Mutations in a minibinder against an archaeal tRNA-binding domain-containing protein

The target is a tRNA-binding domain-containing protein from Archaea.

Target sequence: MHFENLNLRVGKINAVKDHSNADRLYVISVDLGKISRDLQIVSGIREFYTKEELLGKNIIVLVNLESAVFRGIESNGMLLAADFSGDISLLTANGSSQGDRVFIENMNLDSEEEKITFEDWKKIKLTTLNNKVKLDNLFLKTDNEEVITDKEVSDGCNIQ

Starting binder sequence: MKLSEEQKEEIAERLLEFLDGKGVPESVIDELVDMIKNGADENELFDYLLDSPLAKEKLSVSMRFELMYAIAKIFEEVNQ

Co-folded model of the target and the binder:
């Protein structure tokens, strides 16, 4: 399992709804440009973000994660966030466009990404440094900028 | 959504296997297994992970979501 197996994209949140059957879950629609105009994600971030804070927000999405069903609603990807001190900070790239690929230096961008399991995802250890996100010594970036956390976070936080 | 005793045992075994080496406190493990043995469905387990004071005190946000994802997959596989 290598970082190249992750299909990480910039997305823009189009809609946020309360999950009808789960008080702590949001059902989130993400615009990923040509990848998907409306990727549905179920996320447990309601404790940390209001709908108003989320709507229109640029976020980083793992798009090739295996689907899962949470309280009857299908989730087809995952928003990436730093986990710190009982809070979270969503990853973002505000100068980038929907569908833009997130990569590291020397990554093979031509590879086809198959669906990966959640366990596969957890094998890739991403951490924070100065509100940026790295794998070992390589920072996650788009063509335009480095990926950052949307809040101030301590160094060495794990990414979910 | 009534689980057989065999299904409860399989879900509990798979969850314990997943939890091995994850650093989850025994108190949380014991509650999850007890809930499963008493017939909790996946949604009741999600509620525990999201809302329970014990889960919120003892588990990181990352670990709570990781467990929710694992539980969703285990129940899906056991129910075919």
């Amino acid at each position: 399992m290598h970082f190249e197996n992750l299909n990480l994209r910039v997305g823009k949140i189009n809609a946020v709804k309360d999950h009808s059957n789960a008080d702590r879950l949001y059902v989130i629609s993400v615009d990923l440009g040509k990848i998907s105009r409306d990727l549905q994600i179920v996320s447990g971030i309601r404790e940390f973000y209001t709908k108003e804070e989320l709507l229109g927000k640029n976020i980083i999405v793992l798009v090739n994660l295996e689907s899962a069903v949470f309280r009857g609603i299908e989730s087809n990807g995952m928003l990436l966030a730093a986990d710190f001190s009982g809070d979270i900070s969503l990853l973002t790239a505000n100068g980038s466009s929907q569908g833009d690929r997130v990569f590291i230096e020397n990554m093979n961008l031509d590879s086809e990404e198959e669906k990966i399991t959640f366990e596969d995802w957890k094998k890739i250890k991403l951490t924070t440094l100065n509100n940026k996100v790295k794998l070992d010594n390589l920072f996650l970036k788009t063509d335009n900028e480095e990926v950052i956390t949307d809040k101030e976070v301590s160094d060495g936080c794990n990414i979910q | 959504m009534k689980l057989s005793e065999e299904q409860k045992e399989e879900i509990a075994e798979r969850l314990l296997e997943f939890l091995d080496g994850k650093g989850v406190p025994e108190s949380v493990i014991d509650e999850l297994v007890d809930m499963i043995k008493n017939g909790a469905d996946e949604n009741e387990l999600f509620d525990y992970l999201l809302d329970s004071p014990l889960a919120k005190e003892k588990l990181s946000v990352s670990m709570r979501f990781e467990l929710m994802y694992a539980i969703a997959k285990i129940f899906e596989e056991v129910n075919q």

All structures and binding effects described here are computed, not measured.

(1) Tyr69→Glu replaces a binder residue in helix 5 that lies against target Leu65, Ala68, Phe70 and Phe118 and hydrogen-bonds to the backbone of target Glu66. The mutation is predicted to weaken binding greatly, and the starting design remains the parent. The mutant cannot be placed reliably on the target. A short, negatively charged side chain probably suits this largely nonpolar patch poorly.

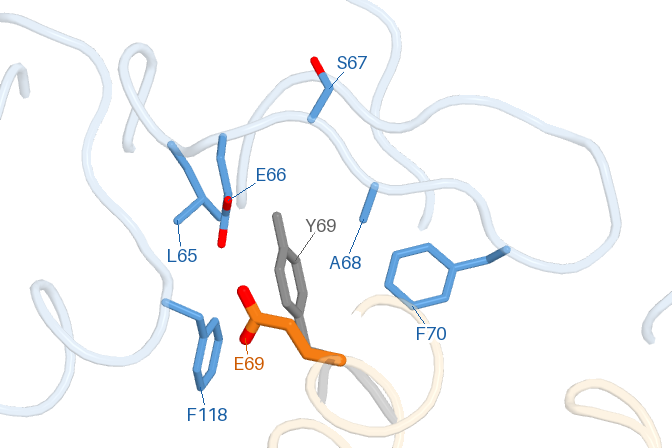
Tyr69→Glu, overlaid on the parent's pose near target Leu65, Glu66, Phe70 and Phe118, with the old side chain gray, the new one orange and target residues blue. These views use one predicted model apiece and draw its polar contacts as dashes; the discussion ignores those that don't recur across predictions.

(2) Asn43→Tyr alters a helix 3 residue that touches target Arg71 and forms a backbone hydrogen bond with it. Predicted binding weakens, so the parent is kept. No dependable model of the complex emerges, but the ring may be too bulky for a site that accommodates a small amide.

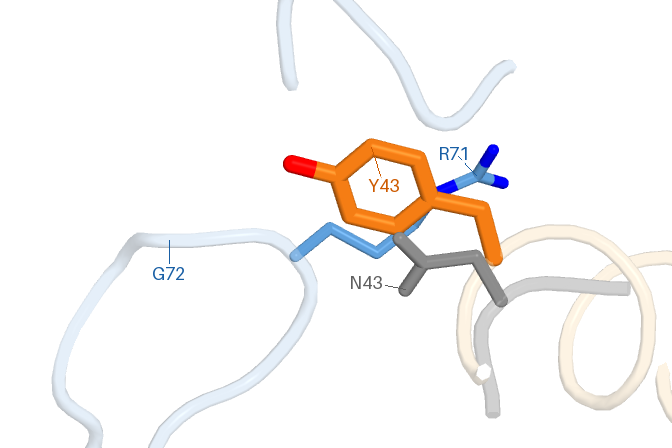
Asn43→Tyr beside target Arg71 and Gly72.

(3) Asp51→Gly removes a helix 3 side chain that rests against target Arg24 and forms a salt bridge with it. This is predicted to strengthen binding greatly, and the mutant becomes the parent. Gly51 hardly reaches Arg24, but contacts shift elsewhere. Binder Asp41 gains a salt bridge to target Arg71, while binder Glu42 and Asn43 meet target Arg71 and Ala22, respectively. Binder Asp47 loses its salt bridge to Arg71, and binder Leu50 and Ser62 lose their respective packing against target Leu25 and Asp83. Removing the side chain may let helix 3 settle into a position worth more than the lost contacts.

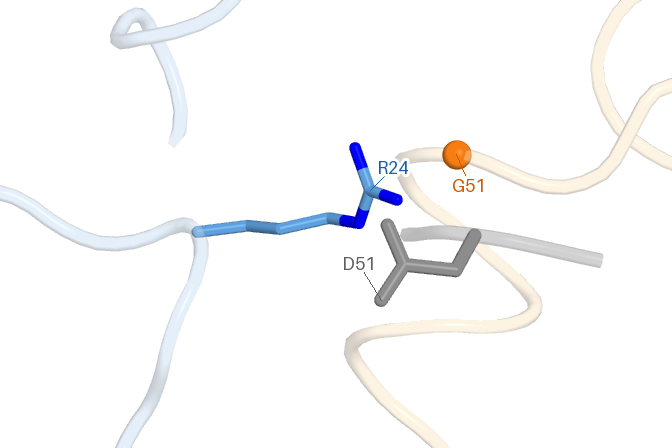
Asp51→Gly beside target Arg24.

(4) In the new parent, Asp41→Ala removes the loop carboxylate that pairs with target Arg71. Binding is predicted to stay about the same, and the mutation is not retained. Ala41 only grazes Arg71, but binder Glu42 and Asn43 gain hydrogen bonds to that residue. These may offset both the missing salt bridge and the loss of bonds from binder Asn43 and Asp47 to target Asp23 and Arg24.

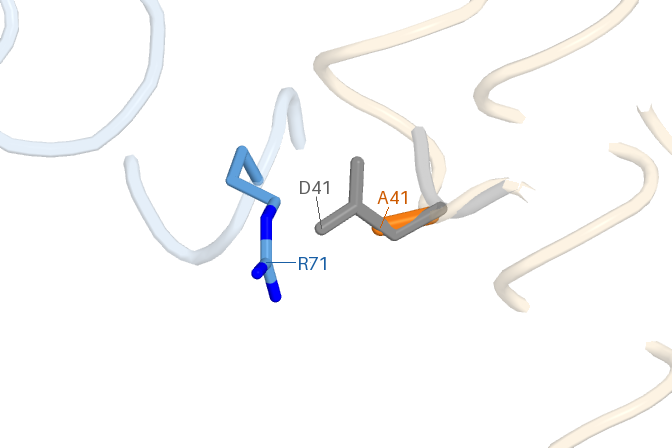
Asp41→Ala beside target Arg71.

(5) Glu42→Asp/Leu50→Arg changes two helix 3 residues, which contact target Arg71 and Arg24, respectively. The pair is predicted to weaken binding sharply and is discarded. The bound arrangement is uncertain, and this mutant alone cannot separate the two effects. One plausible cause is repulsion between the new arginine and target Arg24.

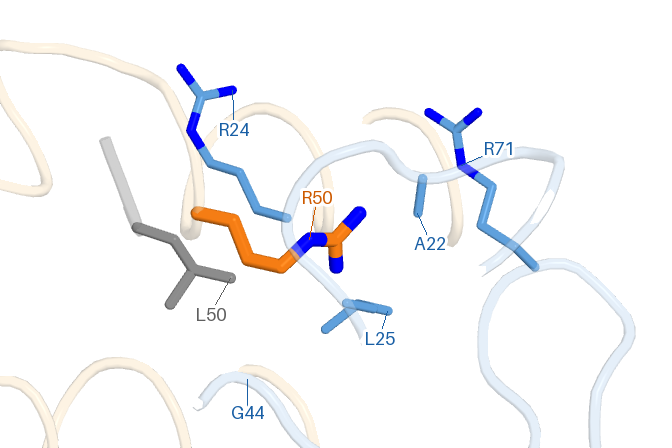
Leu50→Arg with target Ala22, Arg24, Leu25, Gly44 and Arg71.

(6) Phe46→Glu/Ser62→His affects helices 3 and 5. Binder Phe46 sits against target Leu25 and Phe70, while binder Ser62 hydrogen-bonds to target Asp83 and touches target Gln160. Much weaker binding is predicted, leaving the parent in place. The mutant has no well-defined position on the target. A charge in a hydrophobic contact, a bulky ring at a small polar site, or both could be responsible.

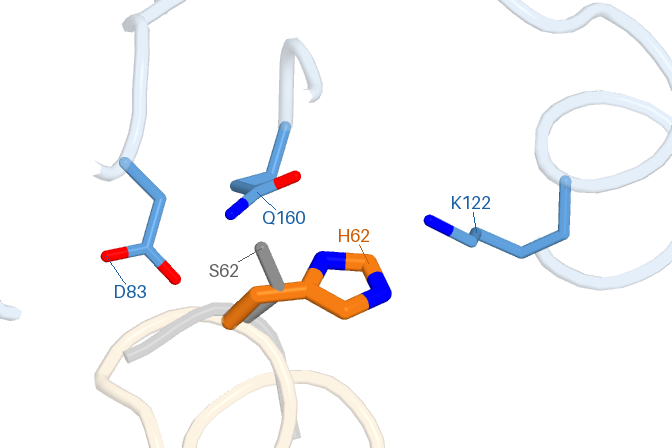
Ser62→His with target Asp83, Lys122 and Gln160.

(7) Phe46→Ala strips away the ring that contacts target Leu25 and Phe70. It is predicted to weaken binding severely and is dropped. Again, the complex cannot be modelled with confidence. Because alanine adds neither charge nor bulk, lost hydrophobic packing is the likely explanation.

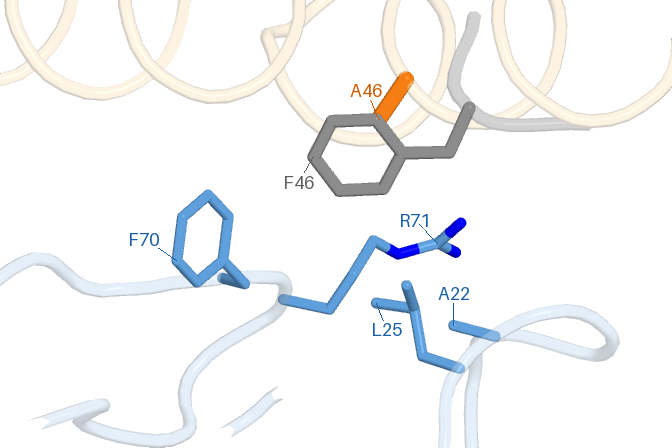
Phe46→Ala with target Ala22, Leu25, Phe70 and Arg71.

(8) Leu50→Tyr puts an aromatic ring in place of the leucine lying along target Arg24. Predicted binding falls steeply, and the parent stands. Tyr50 still contacts Arg24 and also reaches target Gly44, so the contacts do not explain the loss. Together with the arginine in mutant 5, the result suggests that this site disfavors larger, more polar side chains.

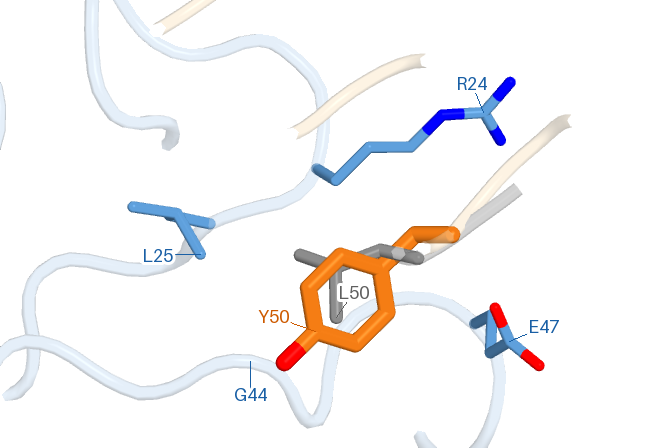
Leu50→Tyr with target Arg24, Leu25, Gly44 and Glu47.

(9) Asn43→Asp changes a residue that, in the current parent, touches target Ala22 and hydrogen-bonds to the backbone and side chain of target Asp23. The mutation is predicted to weaken binding and is not kept. Asp43 retains the Ala22 contact and backbone bond and touches target Arg71, but its carboxylate sits near that of Asp23. Trading a hydrogen bond for repulsion probably explains the decline, although a salt bridge from binder Lys22 to target Glu119 also disappears.

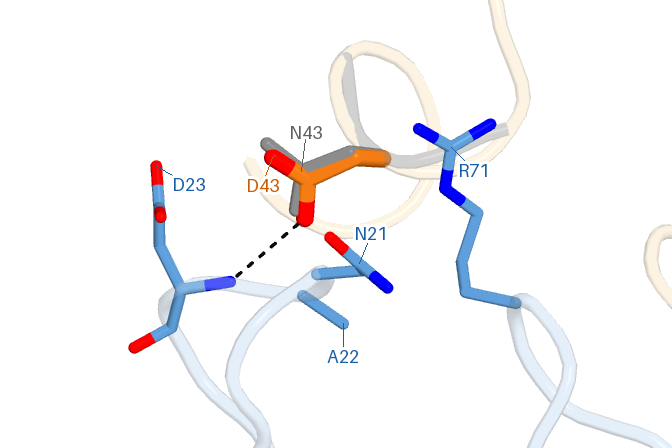
Asn43→Asp with target Asn21, Ala22, Asp23 and Arg71.

(10) Met68→Gln replaces a helix 5 residue that leans on target Phe70. The prediction is for weaker binding, so methionine stays. Gln68 keeps the contact, but its polar amide is probably a poorer partner for the aromatic ring than methionine's nonpolar thioether.

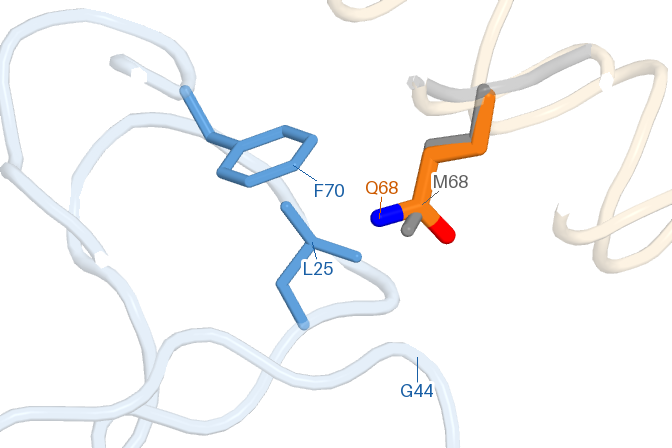
Met68→Gln with target Leu25, Gly44 and Phe70.

(11) Lys22→Ala removes a binder loop side chain that forms a salt bridge with target Glu119. Predicted binding is essentially unchanged, and the parent is retained. Ala22 makes no persistent contact with the target. The ion pair apparently contributes little, as is common where water competes for both charges.

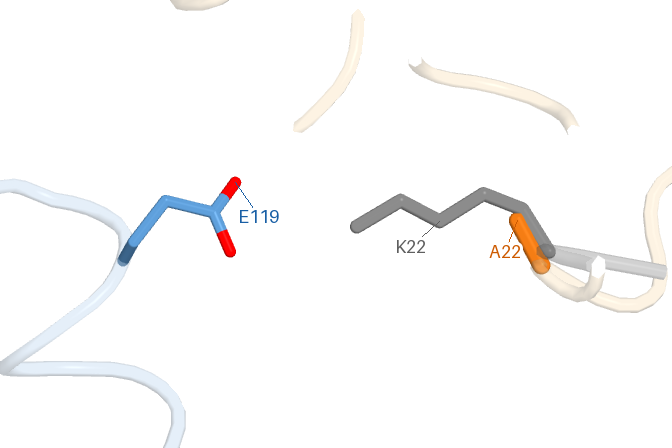
Lys22→Ala with target Glu119.

(12) Asp47→Ala removes a helix 3 carboxylate that pairs with target Arg24 and lies near target Asp23. The mutant is predicted to bind about as well as the parent and is not carried forward. Ala47 makes only marginal contact with Arg24. Losing an attraction and a repulsion together may leave the balance even.

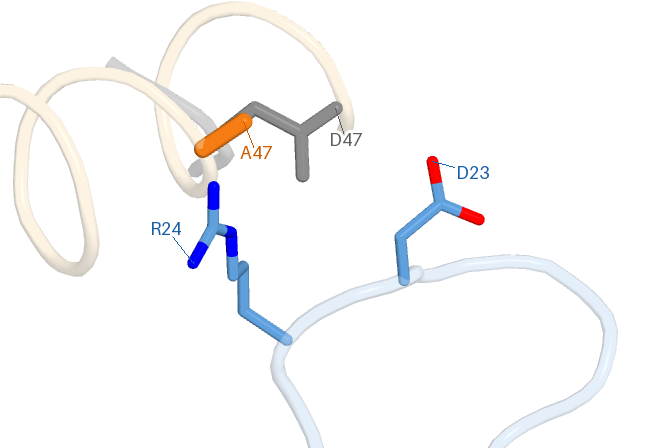
Asp47→Ala with target Asp23 and Arg24.

(13) Glu42→Asp, now on its own, shortens the acidic side chain resting on target Arg71. No appreciable change in binding is predicted, and the parent stays. Asp42 keeps the contact and adds a salt bridge to Arg71, with no evident benefit. This result points to Leu50→Arg as the likely source of the loss in mutant 5.

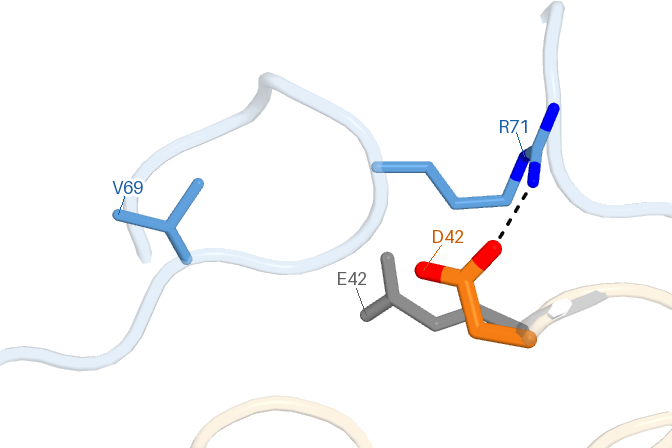
Glu42→Asp with target Val69 and Arg71.

(14) Tyr69→Arg replaces the ring that now contacts target Ala68, Phe70 and Phe118. It is predicted to strengthen binding, and this mutant becomes the parent. Arg69 gives up Ala68 but stays against both phenylalanines. Its long chain and flat, positive guanidinium group may combine packing with cation–π attraction, which the glutamate of mutant 1 cannot offer.

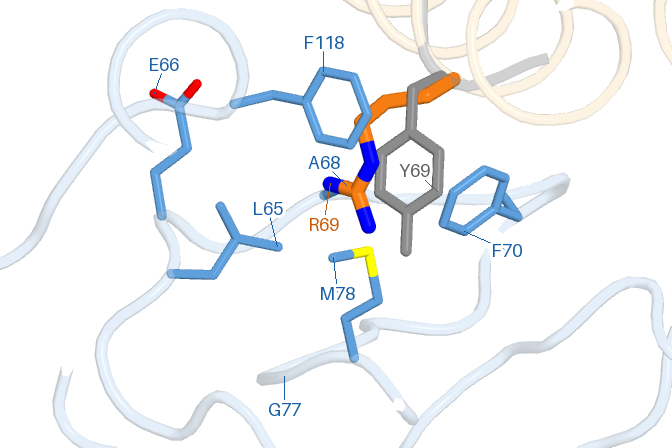
Tyr69→Arg with target Leu65, Glu66, Ala68, Phe70 and Phe118.

(15) Phe46→His substitutes an imidazole for the phenyl ring that meets target Leu25 and Phe70. A large drop in predicted binding follows, and the mutation is rejected. His46 only brushes target Phe70 and Arg71. Binder Leu50 gains contact with target Leu25, while binder Asn43 leaves target Ala22 and Asp23 for Arg71. The smaller, more polar ring seems unable to anchor helix 3, consistent with the glutamate and alanine mutants at this position.

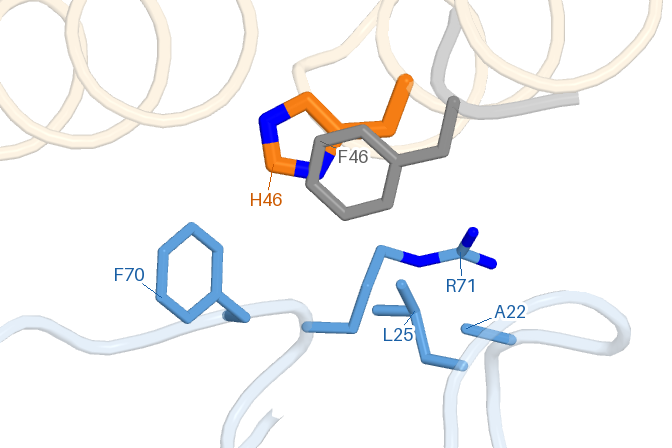
Phe46→His with target Ala22, Leu25, Phe70 and Arg71.

(16) Glu42→Asp/Asp47→Asn alters two acidic residues of helix 3. Binder Glu42 touches target Arg71, and binder Asp47 pairs with target Arg24 while lying close to target Asp23. Together the mutations are predicted to strengthen binding, and both are kept. Asp42 adds a salt bridge to Arg71, which binder Asn43 now also touches. Asn47 contacts Asp23 and Arg24 and hydrogen-bonds to Asp23. The amide plausibly turns a repulsion into a bond, which alanine cannot do. Glu42→Asp is neutral alone, but in an earlier parent, so it may still contribute here.

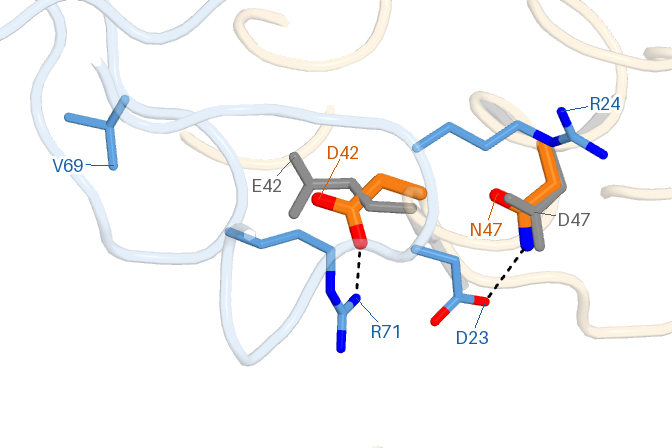
Glu42→Asp/Asp47→Asn with target Asp23, Arg24, Val69 and Arg71.

The best design overall is mutant 16, which carries Glu42→Asp/Asp47→Asn/Asp51→Gly/Tyr69→Arg. It is predicted to bind much more strongly than the starting design, and its interface is modelled with confidence.

Final binder sequence: MKLSEEQKEEIAERLLEFLDGKGVPESVIDELVDMIKNGADDNELFNYLLGSPLAKEKLSVSMRFELMRAIAKIFEEVNQ

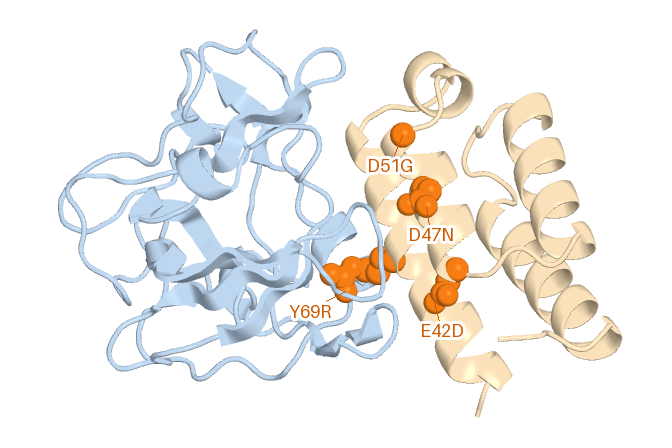
The final complex, with the target pale blue, the binder pale orange and the side chains that differ from the start as orange spheres.

The predictions favor a binder whose helices 3 and 5 cover the hydrophobic surface formed by target Leu25, Phe70 and Phe118. Among the residues tried, they prefer phenylalanine at binder position 46, methionine at 68 and arginine at 69. Along target Asp23 and Arg24, they favor neutral amides at binder positions 43 and 47, leucine at 50 and glycine over aspartate at 51. Binder Ser62 keeps its hydrogen bonds to target Asp83, although neither it nor Asn47 is tested in isolation.

The predictions disfavor small or polar residues at binder position 46, a polar amide at 68, extra bulk at 43 or 50, and negative charge at 43 or 69. Individual salt bridges from binder positions 22, 41 and 42 make little difference to predicted binding. This target appears to reward hydrophobic fit and well-matched hydrogen bonds more than additional ion pairs.